Reshaping a minibinder for a peptidase M15C protein

The target is a peptidase M15C domain-containing protein from Campylobacterota: MIKPLFIFFFIFTSIVNANPFKISPITKQIQKRMLDGNSFKKGCPIPLKDLRYLSIKHLGFDGKDKIGELIVHKNIAENTLKIFDELYTIKYPIYKMKLVSDYKADDWVSIEDNNTSAFNCRAITGKKNKWSKHAYGKAIDINPIENPYISKKGHISHKNSLKYRTRKHKIKTLKDKAVLLKNDKAVKIFENYGWKWGGDWITIKDYQHFEYKIKGI

The starting design is a 93-residue helical minibinder: SEAINRLAAAMFNSKPIIRHAVFQDPEEKERMKRLLRNASEEPGGASAQFYLHRFEEYEDAMRASGDTSDARASMSPDELAEYRAYLEALRRQ

Predicted starting complex, target first:
């Protein structure tokens, strides 16, 4: 009695399995997103060949694994991946991580959507021909709603950030873990990799902001 | 309106020399500030209030810098064309 052997070929559709920690050059597709979304333009201080696109696994506020995107300078791409690998290991939650070009590089909209972001070709205040650290691919803003910019007069612009003026952990939710405090493991991870935290600034506090400070790299 | 918010966002995302030149033009600077203030007082004006606050911070930083150099005089032809296109878009508001 011969049984017909039905070999079930499971046809796996070609699902792009994003490597959770991958560095790639800026492709034509990514370049188009950056140009259409105003995050890159002719005359930016760093050419596209010196930038890297990062695919990053992170824990979401819902406790699920997410894949995020960043663009950083090629010289700190490995450094940045190691930071986010360690943040994932300690279960530091990130709400979302999209290129600022998805928001047409509008900082109000990106912050209102609680977007973690890096490269943005924009100027810094008060200096002719001076670019933001984000324009060099050497700055990262983390969970901006939980970690607001606070002006020297104490102004917080986003309504959903007002409750985060008080800088402490209140309850052990993932959302509460996203608050960055001095001496938290998440802040120490950045500092161990040569970054400085805007929460240590004196006249203003920019609790979301980290910038790479080691010269020559 | 959303149009003035987008123009404010675009200015703060522009090249340093273009943004500097907008703030050196007293008529256009005051026009943008007035448009942002008006928008900030309407329902849904939180974005305009954000950019108005950024605008005032940049004014203070420019005043403190003491930089009197003429940004327009230092522009390339491409930069000058970009600056003029921005001003034209602002004037339509």
């Amino acid at each position: 009695m011969i049984k017909p052997l039905f070999i079930f070929f499971f046809i796996f559709t070609s699902i792009v399995n994003a490597n959770p920690f991958k560095i790639s050059p800026i492709t034509k597709q990514i370049q188009k997103r950056m140009l259409d979304g105003n995050s890159f333009k002719k005359g930016c201080p760093i050419p596209l060949k010196d930038l890297r696109y990062l695919s990053i696994k992170h824990l979401g506020f819902d406790g699920k694994d997410k894949i995020g995107e960043l663009i950083v300078h090629k010289n700190i791409a490995e450094n940045t991946l190691k930071i986010f690998d360690e943040l994932y290991t300690i279960k530091y939650p990130i709400y979302k991580m999209k290129l600022v070009s998805d928001y047409k590089a509008d900082d109000w909209v990106s912050i209102e959507d609680n977007n973690t972001s890096a490269f943005n070709c924009r100027a810094i205040t008060g200096k002719k021909n001076k670019w933001s650290k984000h324009a060099y691919g050497k700055a990262i803003d983390i969970n901006p709603i939980e970690n607001p910019y606070i002006s020297k007069k104490g102004h917080i612009s986003h309504k959903n950030s007002l409750k985060y003026r008080t800088r402490k952990h209140k309850i052990k939710t993932l959302k509460d873990k996203a608050v960055l405090l001095k001496n938290d493991k998440a802040v120490k991870i950045f500092e161990n990799y040569g970054w400085k935290w805007g929460g240590d600034w004196i006249t203003i506090k920019d609790y979301q902001h980290f910038e790479y400070k080691i010269k020559g790299i | 309106s959303e149009a003035i918010n987008r123009l404010a966002a675009a200015m703060f995302n522009s090249k340093p020399i273009i943004r500097h030149a907008v703030f050196q033009d007293p008529e256009e600077k005051e026009r943008m500030k007035r448009l942002l203030r008006n928008a900030s007082e309407e329902p849904g004006g939180a974005s305009a209030q954000f950019y108005l606050h950024r605008f005032e911070e940049y004014e203070d930083a420019m005043r403190a810098s003491g930089d009197t150099s003429d940004a327009r005089a230092s522009m390339s032809p491409d930069e000058l064309a970009e600056y003029r296109a921005y001003l034209e878009a602002l004037r339509r508001q």

The binder's fourth helix lies against target D106, D107 and W108 and reaches Y149 and H155. Its second helix meets the target loop from R122 to W131, and its first ends near target N38 and K41. All structures here, and all gains or losses in binding, are computed rather than measured. Each mutant is built on the best binder so far, the incumbent, and compared with it.

Would S to D at position 47 and F to Y at position 50 help or hurt the interaction?

Prediction: Hurt, badly. In the starting binder, S47 and F50 both rest against target W108, and F50 also meets target D107, S157 and H158. The mutant has no reliable placement. An acid near the target's aspartates may be repelled, though the added hydroxyl could also matter.

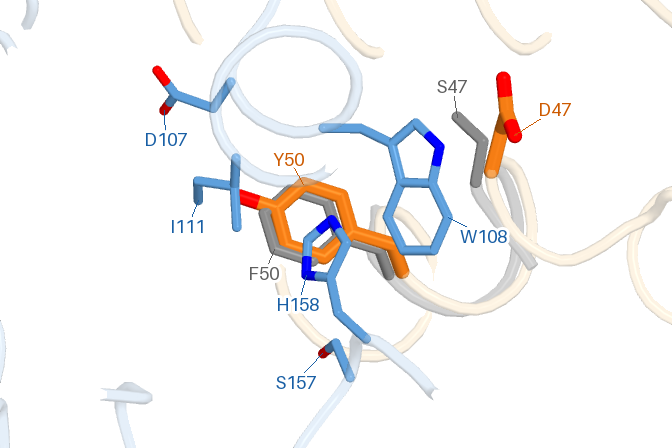
S to D at position 47 and F to Y at position 50 near target D107 and W108, with old side chains gray, new ones orange and target residues blue. Each close-up shows one of several predicted models, with close polar atoms joined by dashes; only those that persist from model to model count as bonds in the text.

True or false: A to G at position 46, S to Q at position 47 and L to R at position 80 would cost some binding.

Prediction: False; binding improves, and this becomes the incumbent. Binder Q47 stays against target W108 and adds a hydrogen bond to target D106, plausibly thanks to its longer reach. Binder G46 only grazes the tryptophan and R80 makes no lasting contact, but none of the mutations is tested alone.

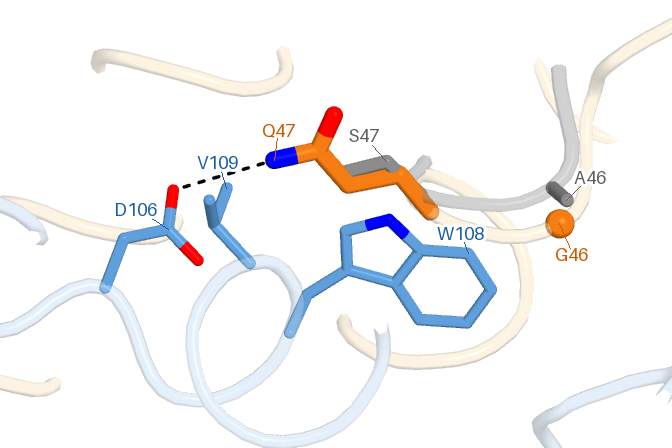
S to Q at position 47 and A to G at position 46 beside target D106 and W108.

Are F to L at position 12, Q to E at position 47 and E to L at position 57 bad news for binding?

Prediction: Yes, binding suffers greatly. No dependable complex emerges. Glutamate would put a negative charge where binder Q47 bonds to target D106, and leucine cannot reproduce binder E57's hydrogen bond to target Y149. Either could contribute.

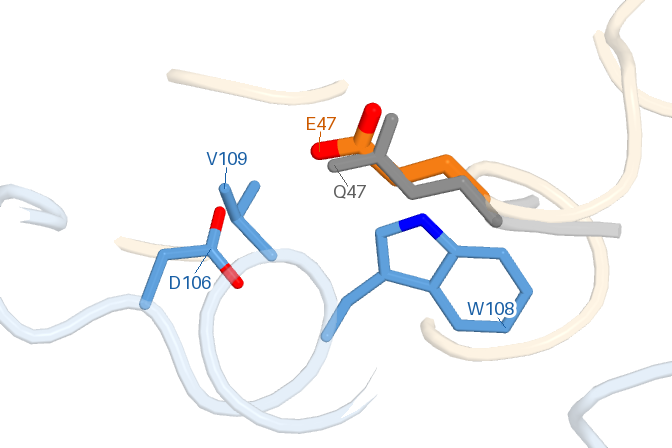
Q to E at position 47 beside target D106 and W108.

Would Q to E at position 47, F to P at position 50 and R to K at position 54 improve on the incumbent?

Prediction: No, a major setback. The binder's placement is uncertain. Besides repeating the acid at 47, this mutant alters binder R54, which forms a salt bridge with target D107, and replaces a well-packed ring with proline, which tends to disrupt helices.

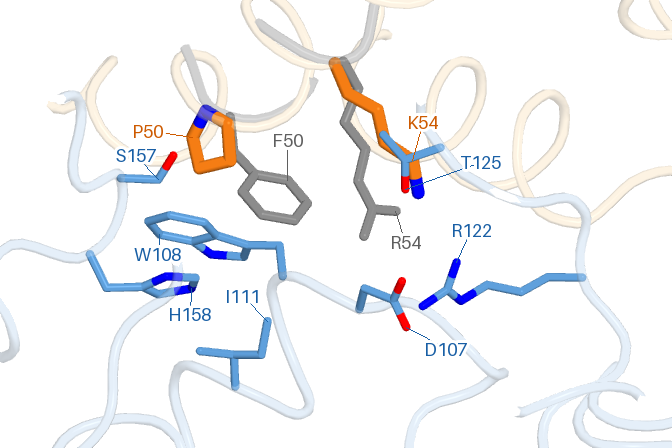
F to P at position 50 and R to K at position 54, laid onto the earlier design's pose, near target D107, W108 and R122.

Do A to T at position 9, Y to E at position 51 and R to K at position 54 favour binding or disfavour it?

Prediction: They disfavour it. Binder Y51 hydrogen-bonds to target D106 and leans on W108, whereas E51 confronts that aspartate with a like charge. Binder K54 loses the salt bridge to target D107, while T9 keeps alanine's contact. The fourth helix looks the likelier source of trouble.

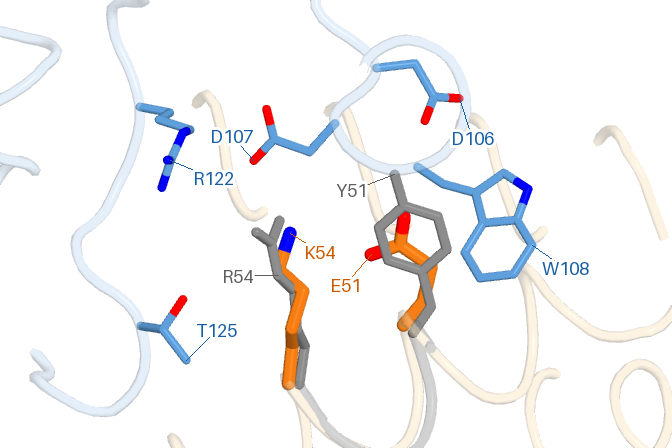
Y to E at position 51 and R to K at position 54 near target D106, D107 and W108.

Should R to K at position 19, H to F at position 53 and E to D at position 57 be avoided?

Prediction: As a set, yes; binding drops. Binder K19 bonds to the target backbone at A123 instead of I124 and K127. Binder F53 still touches target H155 but cannot hydrogen-bond to it, a possible cost, while D57 keeps the bond to target Y149.

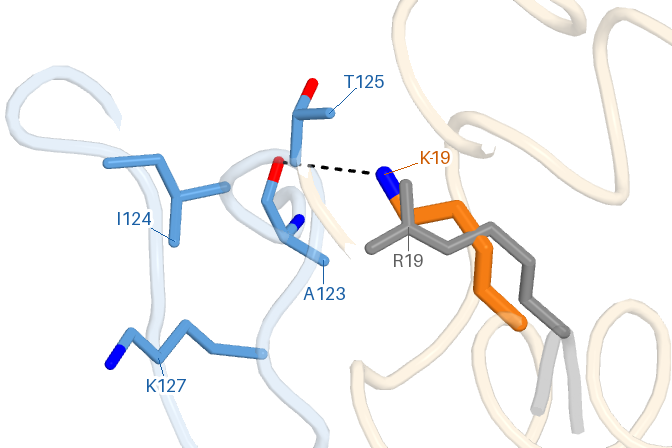
R to K at position 19 beside target A123, I124 and K127.

Would P to N at position 16, R to A at position 19 and F to Y at position 50 help or hurt?

Prediction: Hurt, by a lot. Binder N16 picks up the backbone bonds that A19 cannot make, but gives up proline's contact with target N129 and W131. Binder Y50 loses target I111 and H158. New hydrogen bonds apparently do not make up for lost packing.

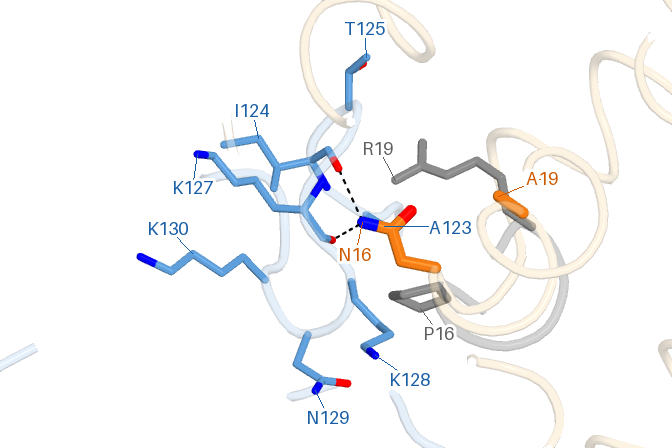
P to N at position 16 and R to A at position 19 near target A123, I124 and K127.

True or false: R to Y at position 19 and D to N at position 78 would weaken binding.

Prediction: False; binding is about the same, and the incumbent stays. Binder Y19 settles against target A123 without arginine's backbone bonds, and binder N78 loses the salt bridge to target K42. Neither interaction seems essential, though new contacts with target N129 and Y149 may compensate.

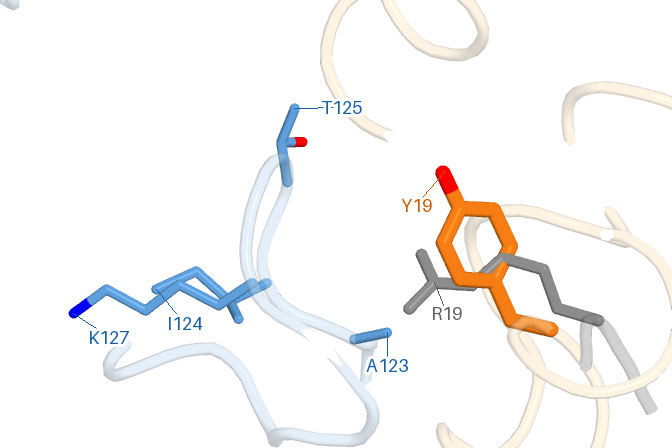
R to Y at position 19 beside target A123 and I124.

Are N to W at position 13, Q to K at position 47 and H to T at position 53 bad news?

Prediction: Yes, binding falls sharply. In the incumbent, these positions hydrogen-bond to target N38, D106 and H155 respectively. Tryptophan may be too bulky for the place binder N13 fills, but with no trustworthy structure the cause stays open.

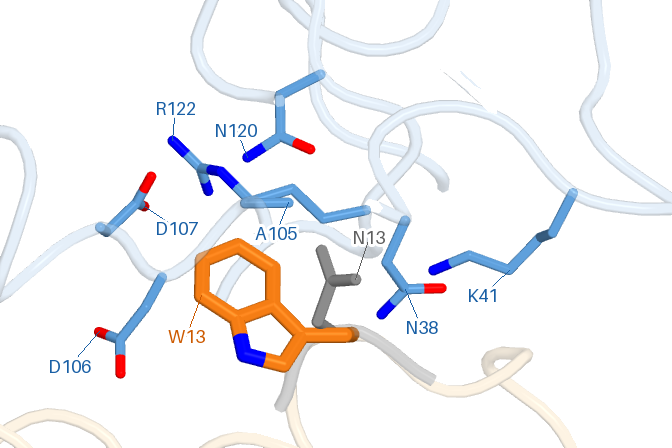
N to W at position 13 near target N38, K41 and D106.

Would R to K at position 19, H to R at position 20 and Q to R at position 47 make a better binder?

Prediction: No, a setback. Binder R47 gains a salt bridge to target D106, which looks attractive. Meanwhile binder K19 loses the bond to target K127, and R20 shifts from target K128 to N129. These contacts do not clearly explain the decline.

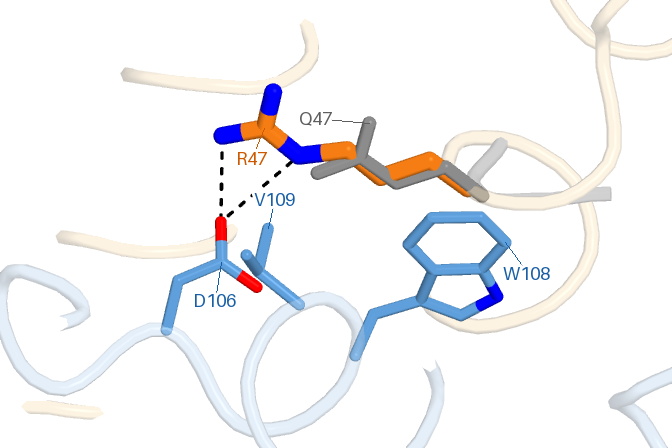
Q to R at position 47 beside target D106 and W108.

Do Q to L at position 47, F to W at position 50 and R to Y at position 54 favour binding or disfavour it?

Prediction: They strongly disfavour it. The mutant finds no convincing fit. It removes the binder's amide and positive charge facing target D106 and D107, and the larger ring at 50 may crowd its neighbours.

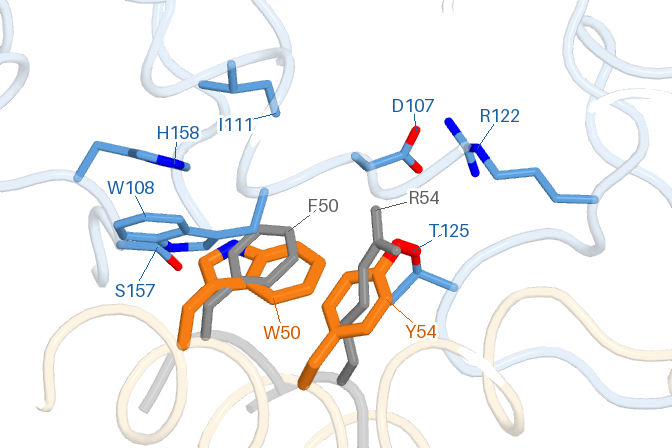
F to W at position 50 and R to Y at position 54 near target D107, W108 and H158.

Should K to R at position 15, G to N at position 46 and Q to R at position 49 be avoided?

Prediction: Together, yes; binding drops. Binder R15 and N46 sit more firmly on target W131 and W108, but R49 loses target H155. Binder F50 also slips off target I111, and Y51 off target W108, suggesting that the fourth helix is less well seated.

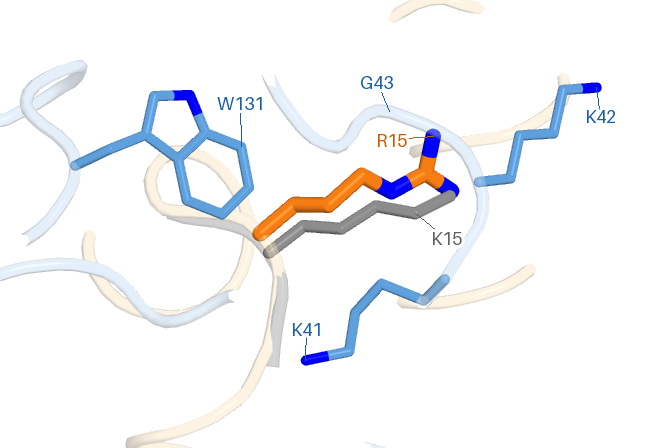
K to R at position 15 near target K41, K42 and W131.

Would P to W at position 16, R to Y at position 19 and H to W at position 20 help or hurt?

Prediction: Hurt. The new rings all find contacts on the target loop, yet binder W16 lacks proline's fit against target A123 and W131, and F50 loses target I111. The added bulk may displace the binder.

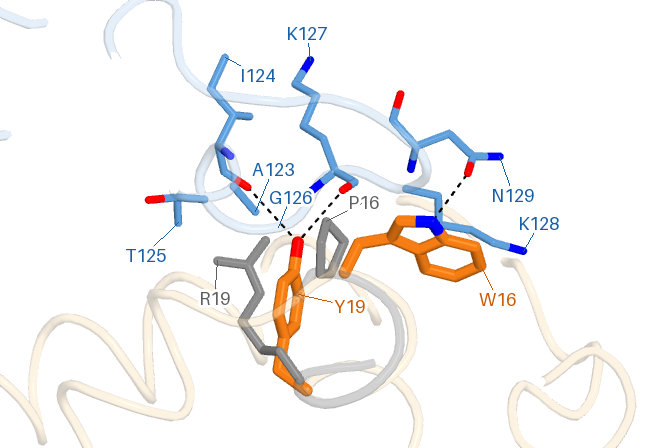
P to W at position 16 and R to Y at position 19 along target A123 to N129.

True or false: K to N at position 15, R to L at position 19 and R to E at position 37 would cost some binding.

Prediction: False; it gains binding and becomes the incumbent. Binder N15 nestles against target W131 and P16 gains target K130, while L19 merely brushes target A123 and E37 has no steady partner. Each mutation removes a positive charge, which may suit this lysine-rich site, but none can be credited separately.

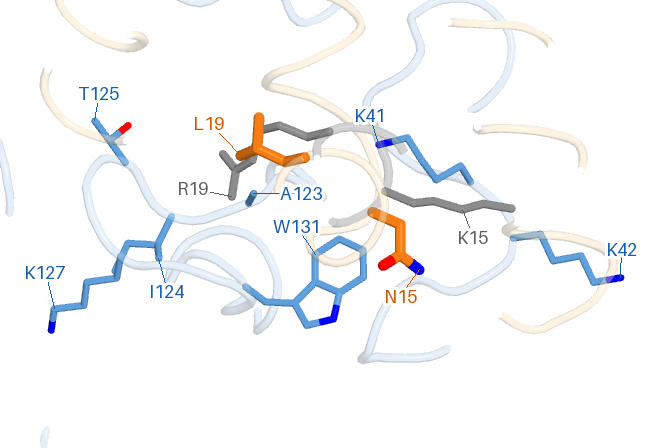
R to L at position 19 and K to N at position 15 near target K42, A123 and W131.

Are P to G at position 16, H to Q at position 20 and R to K at position 54 bad news?

Prediction: Yes, binding suffers heavily. No clear binding arrangement survives. Glycine removes the ring that meets target A123 and W131 and may loosen the second helix. Binder H20's contact with target K128 and R54's with target D107 and T125 are also at risk.

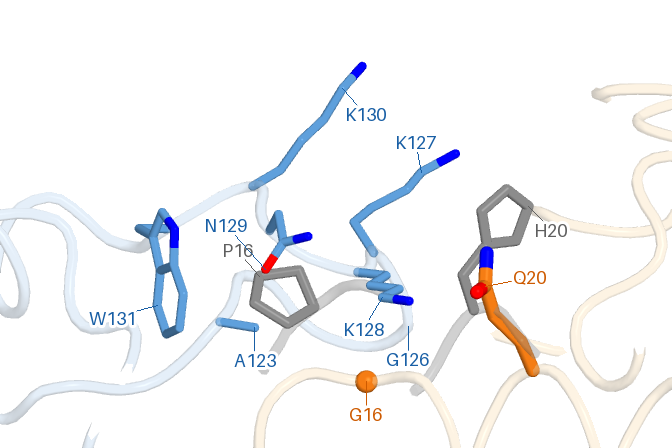
P to G at position 16 and H to Q at position 20 near target K128, N129 and W131.

Would I to P at position 17 and Y to V at position 58 improve on the incumbent?

Prediction: Yes, an improvement, and both are carried forward. Binder P17 makes no persistent contact, while V58 trades tyrosine's contacts with target K127 to N129 for T125. Binder N15, H20 and E57 gain hydrogen bonds to target K42, N129 and T125 respectively, so the pair may let the surfaces settle together better.

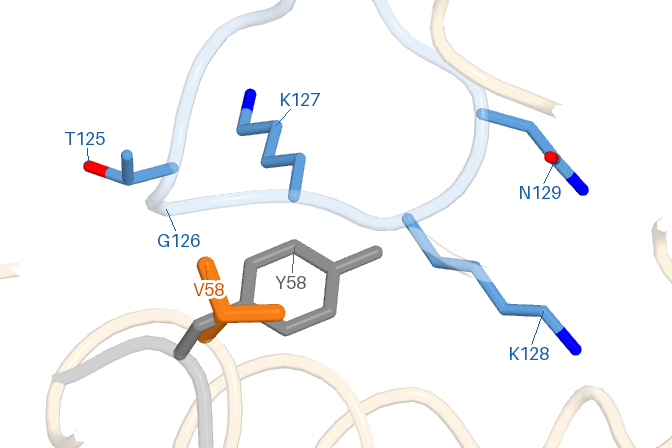
Y to V at position 58 beside target T125 to N129.

Do L to Q at position 19, F to N at position 50 and R to E at position 54 favour binding or disfavour it?

Prediction: They disfavour it severely. The complex cannot be modelled with confidence. Asparagine is unlikely to replace binder F50's broad packing. Binder R54 by now only rests on target T125, but glutamate there could be repelled by nearby target D107.

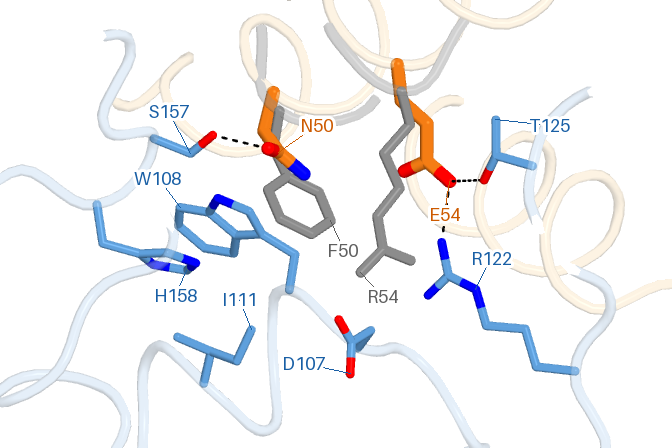
F to N at position 50 and R to E at position 54 near target D107, W108 and T125.

Should Q to M at position 47 and E to P at position 57 be avoided?

Prediction: Yes, binding drops steeply. Binder M47 still touches target W108 but loses the bond to D106. Binder P57 gives up hydrogen bonds to target T125 and Y149 and may distort the fourth helix. The first helix loses contacts too.

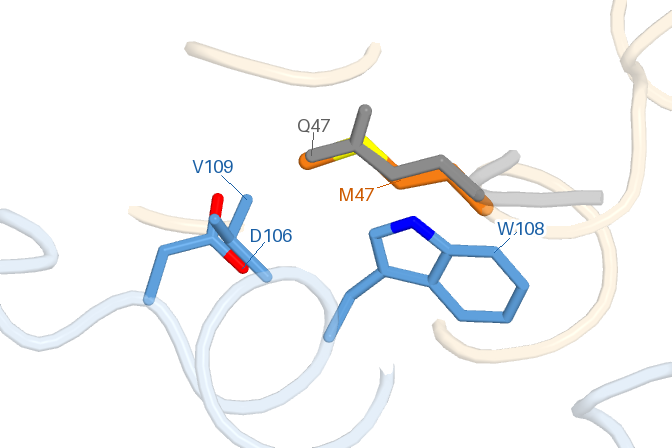
Q to M at position 47 beside target D106 and W108.

The best design is predicted to bind far better than the start, with a confidently modelled interface. It carries N15, P17, L19, E37, G46, Q47, V58 and R80: SEAINRLAAAMFNSNPPILHAVFQDPEEKERMKRLLENASEEPGGGQAQFYLHRFEEVEDAMRASGDTSDARASMSPDERAEYRAYLEALRRQ

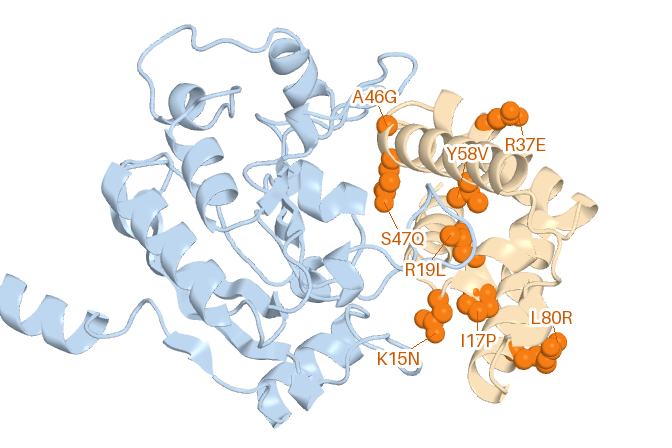
The final complex, with the target pale blue, the binder pale orange and side chains that differ from the start as orange spheres.

The predictions favour a fourth helix that combines aromatic packing with hydrogen bonds. That means phenylalanine at binder position 50 against target W108, I111 and H158, and neutral donors, Q47 and Y51, for target D106. Further along, they favour binder H53 against target H155, R54 and a compact V58 against target T125, and E57 bonding to target T125 and Y149. Elsewhere, small amides at binder positions 13 and 15 reach the target backbone, and P16 fits against target W131. Position 19 can do without arginine.

Because the mutations come in groups, the warnings are inferences. The predictions argue against acids facing target D106 and D107, prolines within the fourth helix, replacing binder P16, F50 or R54, and crowding the target loop with several large rings.